# Shaping a minibinder against a bacterial peroxiredoxin

A glutamate projects from a helix near the C-terminus of the target, a bacterial glutathione-dependent peroxiredoxin. The starting design, a 92-residue minibinder, surrounds it with aromatic rings and arginines. All structures and outcomes here are computed, so experiments might tell a different story.

Target sequence: MIKVGDRLPDGEFRVKNADGTTTDLTTAEYFGGRKVVLVGVPGAFTSTCHNAHIPQFVANAGALQAKGVDRIGVMATNDHHVMKAWSQSLDADGKVDFLADGLGDFTRAIGLEVDMVPGRLGKRCKRFAAVIDDGVVKVLNFEPDGAKGISATGAAAMIEALD

Starting binder: GYRLMPPREGKTQKGKPYTHLLIEYEDDDDPENAHVVADLFVRKLAPNTYRLRLYVGPEIREIILPNVTKEEALKAAEEIMEAYKKYLEENQ

Modelled complex:
Amino acid sequence: MIKVGDRLPDGEFRVKNADGTTTDLTTAEYFGGRKVVLVGVPGAFTSTCHNAHIPQFVANAGALQAKGVDRIGVMATNDHHVMKAWSQSLDADGKVDFLADGLGDFTRAIGLEVDMVPGRLGKRCKRFAAVIDDGVVKVLNFEPDGAKGISATGAAAMIEALD
Amino acid sequence: GYRLMPPREGKTQKGKPYTHLLIEYEDDDDPENAHVVADLFVRKLAPNTYRLRLYVGPEIREIILPNVTKEEALKAAEEIMEAYKKYLEENQ
Repeated sequence: MIKVGDRLPDGEFRVKNADGTTTDLTTAEYFGGRKVVLVGVPGAFTSTCHNAHIPQFVANAGALQAKGVDRIGVMATNDHHVMKAWSQSLDADGKVDFLADGLGDFTRAIGLEVDMVPGRLGKRCKRFAAVIDDGVVKVLNFEPDGAKGISATGAAAMIEALD
Repeated sequence: GYRLMPPREGKTQKGKPYTHLLIEYEDDDDPENAHVVADLFVRKLAPNTYRLRLYVGPEIREIILPNVTKEEALKAAEEIMEAYKKYLEENQ
């Protein structure tokens, strides 16, 4: 499992572009030379992710950018078609990048794959929020066990972490 | 209803510690959609000086408390959050 001070492992995300084409973004291309807030979620359109978590980042994209954040990215093990539809449903274009880890390879490489049996979701990304500076983890927050709402992984906590 | 959650600790990207208080709302008819309605962060700015910063949706409000200990700053933060929780309950 990654920890504060680690460099992110090499990997790729797939992104579906506005014109319908796809781009495979390496971690070097996405994180290199940038300050990124990276949010990992169990899945597109799932209740908490869709109704609470990512909307906070869409609404607070400007405040995060004012703190020096170059990109805000959400990652999940959904495919790029689902991630694009999810971005559109949240009106997130230009505010949050939607990064498909559709094979789950990056999620496993960072040690955050979980089997979400009670929700019948299968293998997904554990919820997290991180500040990544030039590929190095500077802040890594998880929700506490038993938490129902979004707190440590929310936009307010990330803004505070960047101050 | 509204609940003031136990305080928790965090750190900034520069390693500066903070205490995080929050109010969560849970509708008895829809408990799966429990969500945070207010976040308050307590952070030391200087010896005996603390900043309390409250996040309510997109609104950010803060005060700076000079001449206080950490314990006094946390007590003030808890009192602010309890008062805000009462406000929310009365305007439900």

That glutamate is Glu160. Binder residues Tyr18 and Phe41 lie against it, Tyr55 hydrogen-bonds to it, and Arg51 and Arg53 form salt bridges with both it and target Asp163. The binder's strands also meet a target loop running from Pro144 to Ala152.

## 1. Position 12

Q: Binder Thr12, in the second strand, rests against target Ala161. What happens on changing threonine 12 to valine?

A: The mutation is predicted to weaken binding greatly, and the variant cannot be placed reliably on the target. Valine has nearly the same shape, so threonine's hydroxyl may matter, although the contacts do not show how.

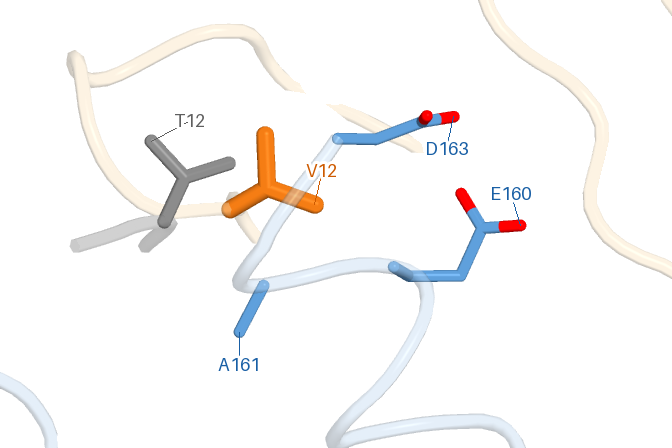
Threonine 12 to valine, with the old side chain gray, the new one orange, and target Glu160, Ala161 and Asp163 blue. These views use one predicted model apiece and draw its polar contacts as dashes; the text follows the consensus of the predictions, so the two can differ.

## 2. Position 34

Q: In a binder loop, Ala34 touches target Lys148. How does alanine 34 to tryptophan fare?

A: It scores below the starting design. The indole reaches target Thr48, Ala52, Lys148, Gly149 and Ile150, but binder Glu24 loses its hydrogen bond to the Gly149 backbone, and binder Glu26 its salt bridge with Lys148. The bulky ring probably displaces polar contacts worth more than the added packing.

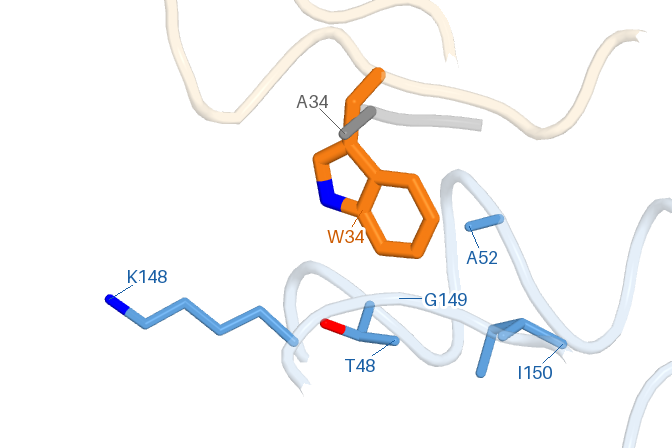
Alanine 34 to tryptophan near target Thr48, Ala52, Lys148, Gly149 and Ile150, with the old binder laid onto the new pose.

## 3. Positions 11 and 18

Q: Binder Lys11 grazes target Val139 and Ala161, while Tyr18, in the third strand, lies against target Glu160. What follows from lysine 11 to glutamine with tyrosine 18 to glutamine?

A: This variant is expected to be a much weaker binder, and its position on the target becomes uncertain. Losing the ring against Glu160 is a plausible cause, but the mutations are not tested separately.

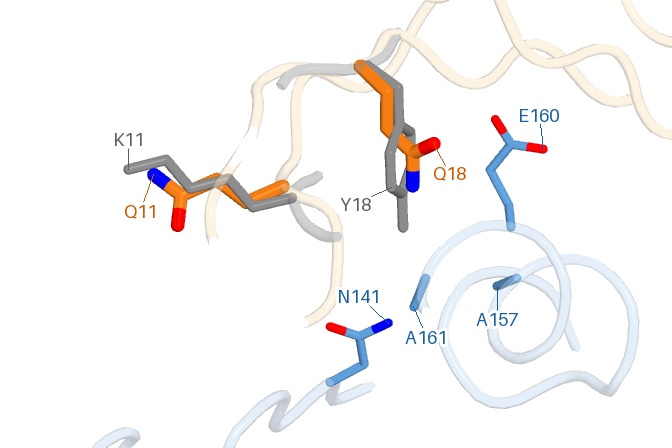
Lysine 11 and tyrosine 18 to glutamine, laid onto the earlier pose, near target Asn141, Ala157, Glu160 and Ala161.

## 4. Positions 32 and 34

Q: Binder Glu32 has no steady target contact, and its loop neighbour Ala34 meets target Lys148. What about glutamate 32 to arginine with alanine 34 to glutamate?

A: The pair is predicted to weaken binding. Arg32 only brushes target Ser47, and Glu34 touches Lys148 without forming a salt bridge. Binder Glu24 and Tyr55 lose their hydrogen bonds to target Gly149 and Glu160, which may explain the decline.

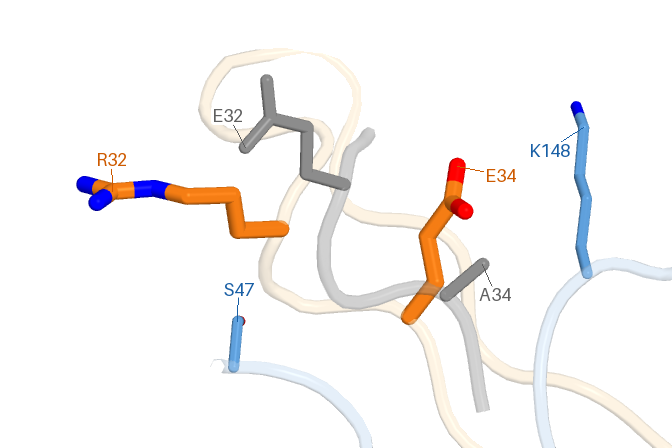
Glutamate 32 to arginine and alanine 34 to glutamate, with target Ser47 and Lys148.

## 5. Position 34

Q: Alanine 34 to glycine removes the binder's methyl group beside target Lys148. What is the effect?

A: The variant scores below the starting design, which remains the best design so far. Gly34 merely skims target Lys148 and Gly149, and binder Glu24 again loses its hydrogen bond. Every variant at position 34 shares that loss, suggesting that alanine helps seat this region against the target loop.

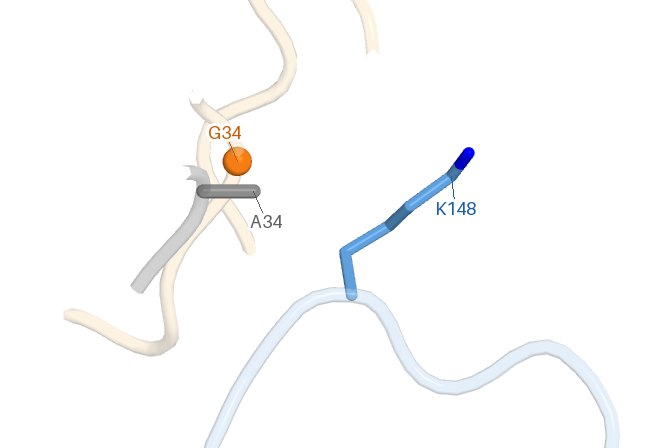
Alanine 34 to glycine beside target Lys148.

## 6. Position 8

Q: Arg8, in the binder's second strand, leans on target Pro144 and hydrogen-bonds to target Ser151. Where does arginine 8 to valine lead?

A: It is predicted to strengthen binding and is carried forward. Val8 keeps the Pro144 contact but gives up the hydrogen bond, while binder Asn33 gains one to target Asn51. Valine favors strands and may suit proline's nonpolar ring better than a long, flexible, charged side chain does.

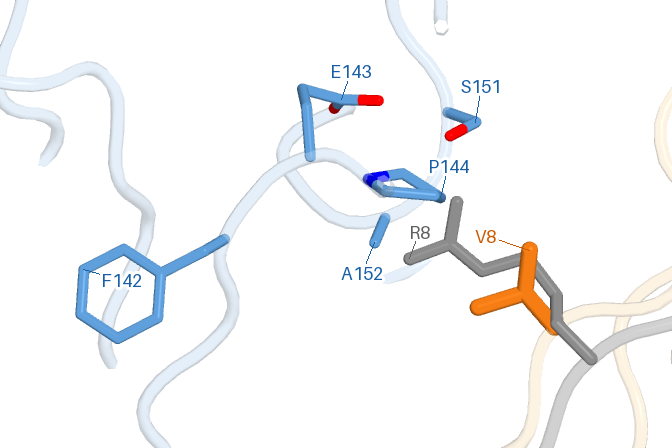
Arginine 8 to valine, with target Phe142, Glu143, Pro144, Ser151 and Ala152.

## 7. Position 59

Q: Binder Glu59, in the sixth strand, makes no lasting contact with the target. What does glutamate 59 to asparagine do?

A: Predicted binding is about the same, and the mutation is not kept. Asn59 also finds no steady partner, so this charge seems to matter little.

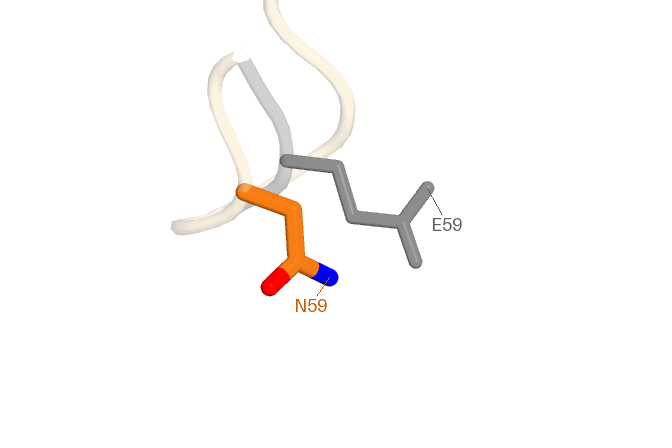
Glutamate 59 to asparagine, with no target residue close enough to draw.

## 8. Position 58

Q: Next door, the binder's loop residue Pro58 likewise lacks a steady target contact. How does proline 58 to threonine compare?

A: It scores above the best design so far, and Thr58 joins Val8. The threonine now rests against Ala59 in a target helix. Removing proline's backbone constraint may let the loop settle there.

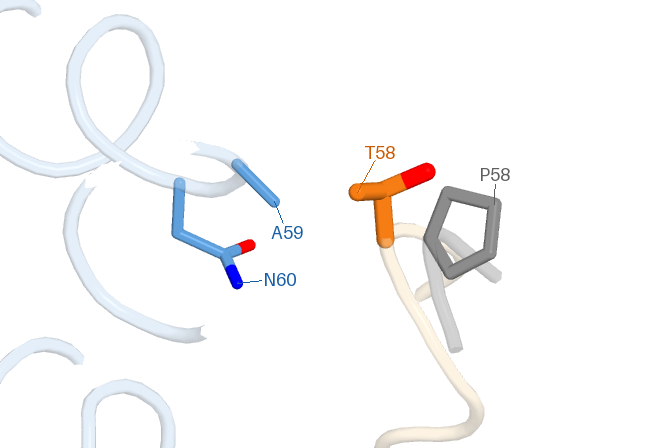
Proline 58 to threonine beside target Ala59 and Asn60.

## 9. Position 20

Q: His20, in the binder's third strand, sits against target Ser151. What comes of histidine 20 to lysine?

A: A much weaker binder is expected, with no dependable placement on the target, so His20 stays. A compact ring may fit against Ser151 in a way that a flexible, charged chain cannot.

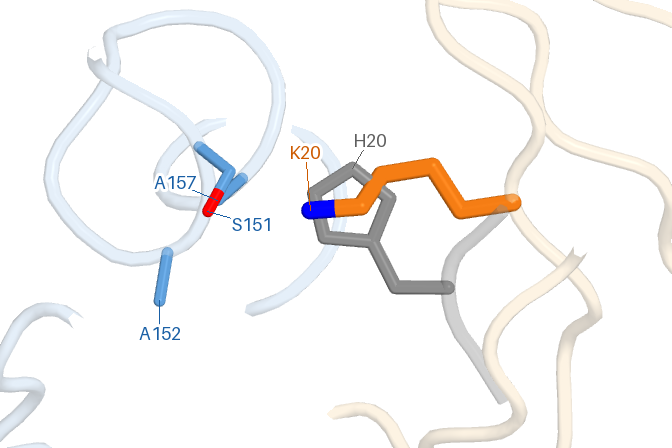
Histidine 20 to lysine near target Ser151, Ala152 and Ala157.

## 10. Positions 22 and 39

Q: In the binder's third and fourth strands, Leu22 touches target Ser151 and Asp39 touches target Ala156. What happens with leucine 22 to tyrosine plus aspartate 39 to asparagine?

A: Together they are predicted to strengthen binding, and both are kept. Each retains its partner, while binder Ala34 and Val36 pick up packing against target Lys148 and Ser151. Tyrosine may cover the loop better, and asparagine removes a negative charge near a helix bearing Glu160, but neither can be credited alone.

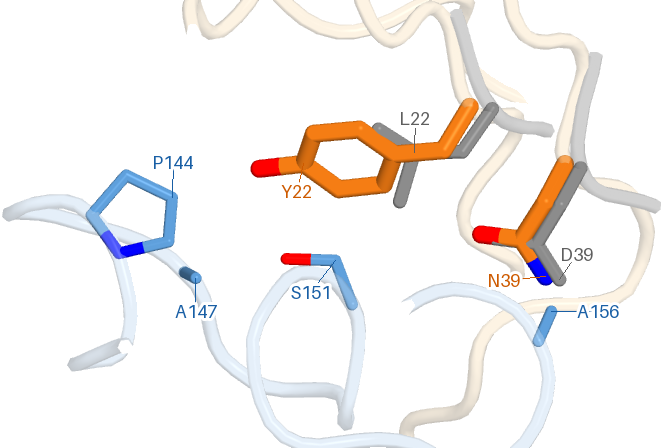
Leucine 22 to tyrosine and aspartate 39 to asparagine, with target Pro144, Ala147, Ser151 and Ala156.

## 11. Position 35

Q: Binder His35, in the fourth strand, just reaches target Gly149. How does histidine 35 to serine fare?

A: It scores about level with the best design so far, so histidine stays. Serine makes the same glancing contact, suggesting that the ring contributes little.

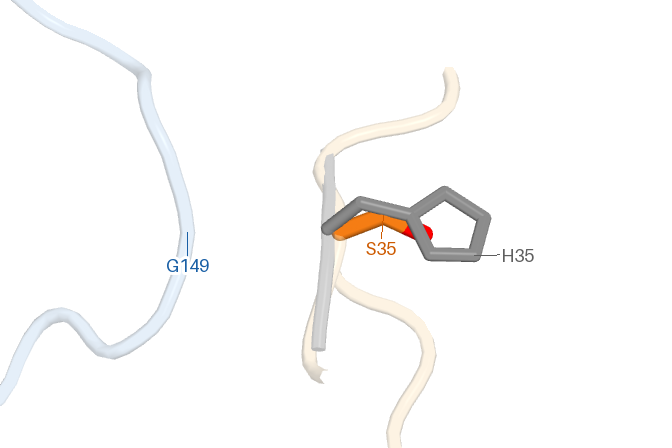
Histidine 35 to serine beside target Gly149.

## 12. Position 11

Q: From the binder's second strand, Lys11 lightly touches target Val139 and Ala161. What about lysine 11 to tyrosine?

A: Predicted binding hardly moves, and Lys11 remains. Tyrosine only grazes the same residues. This tolerance points toward position 18 as the problem in variant 3, without proving it.

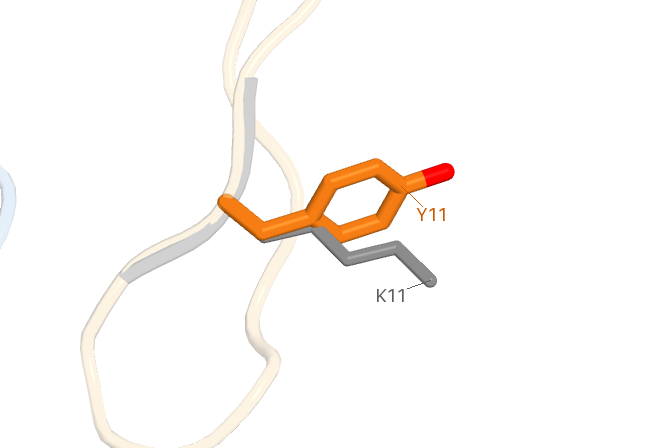
Lysine 11 to tyrosine, with no target residue near enough to draw.

## 13. Position 32

Q: In the best design so far, loop residue Glu32 brushes target Ser47. What does glutamate 32 to tyrosine bring?

A: The variant is expected to bind about equally well and is set aside. Tyr32 touches Ser47 just as faintly, so the ring apparently finds nothing more to grip.

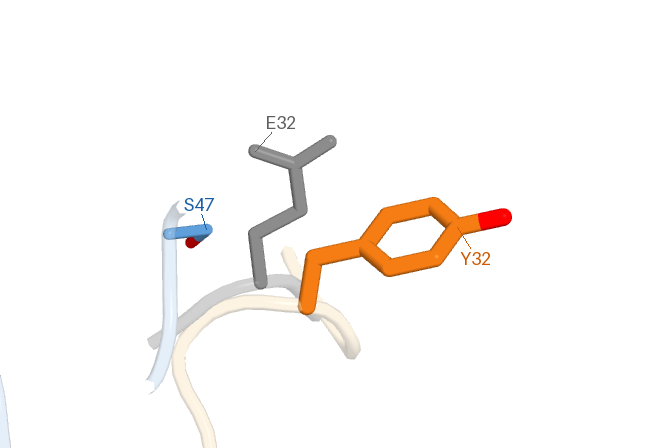
Glutamate 32 to tyrosine near target Ser47.

## 14. Positions 22 and 32

Q: Binder Tyr22 lies against target Ser151, and binder Glu32 skims target Ser47. What follows from tyrosine 22 to leucine with glutamate 32 to aspartate?

A: The variant scores below the best design so far and is dropped. Both positions keep their partners, so the contacts do not explain the result. Since position 32 tolerates tyrosine, losing the ring at 22 seems the likelier cause, though aspartate could contribute.

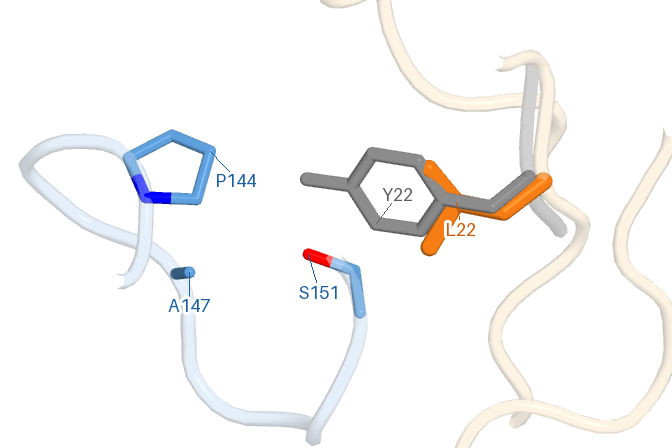
Tyrosine 22 to leucine, with target Pro144, Ala147 and Ser151.

## 15. Position 55

Q: Tyr55, in the binder's fifth strand, covers target Ala156 and Ile159 and hydrogen-bonds to Glu160. What is the effect of tyrosine 55 to phenylalanine?

A: Binding is predicted to stay much the same, and Tyr55 is retained. Phenylalanine loses the hydrogen bond but preserves the packing, so the hydroxyl appears dispensable.

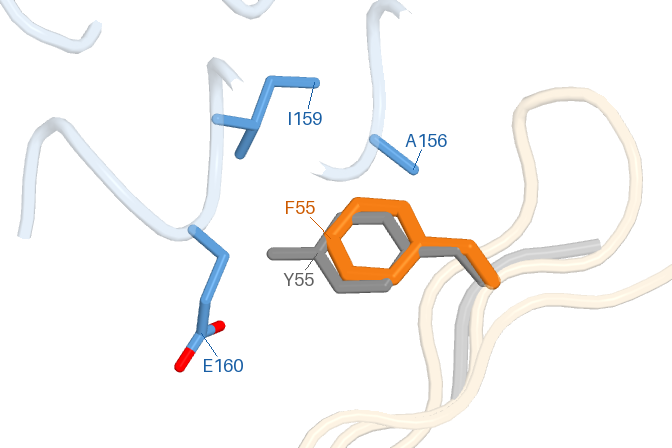
Tyrosine 55 to phenylalanine, with target Ala156, Ile159 and Glu160.

## The final design

The overall best combines arginine 8 to valine, leucine 22 to tyrosine, aspartate 39 to asparagine and proline 58 to threonine. It scores far above the start, with a confidently predicted interface.

Final binder: GYRLMPPVEGKTQKGKPYTHLYIEYEDDDDPENAHVVANLFVRKLAPNTYRLRLYVGTEIREIILPNVTKEEALKAAEEIMEAYKKYLEENQ

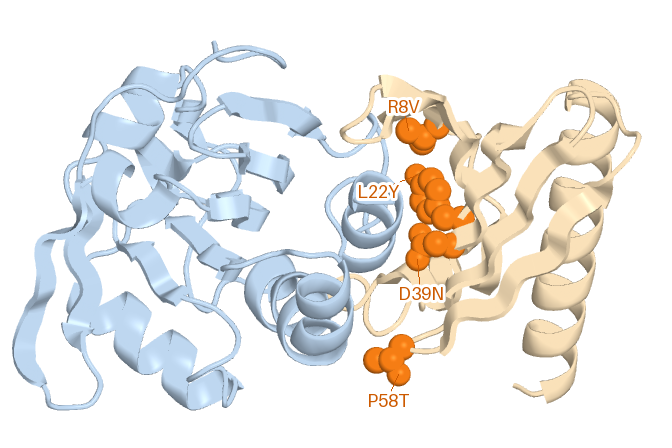
The final complex, with the target pale blue, the binder pale orange, and side chains that differ from the start as orange spheres.

## What this target wants

Around the target's Glu160 helix, the predictions favor keeping binder Thr12 against Ala161 and probably the ring of Tyr18 against Glu160. Either tyrosine or phenylalanine serves at binder position 55. Binder Gln13, Phe41, Arg43, Arg51 and Arg53 supply hydrogen bonds, packing and salt bridges here, though no variant tests them.

Along the target loop, they favor binder Val8 on Pro144, His20 and probably Tyr22 on Ser151, and a small Ala34 beside Lys148, with the polar contacts of binder Glu24 and Glu26 intact. Elsewhere on the binder, Thr58 is preferred to proline, while neutral Asn39 is supported only alongside Tyr22.

The predictions argue against valine at binder position 12, lysine at 20, and either adding bulk or removing the methyl at 34. Single mutations at the peripheral positions 11, 32, 35 and 59 make little predicted difference.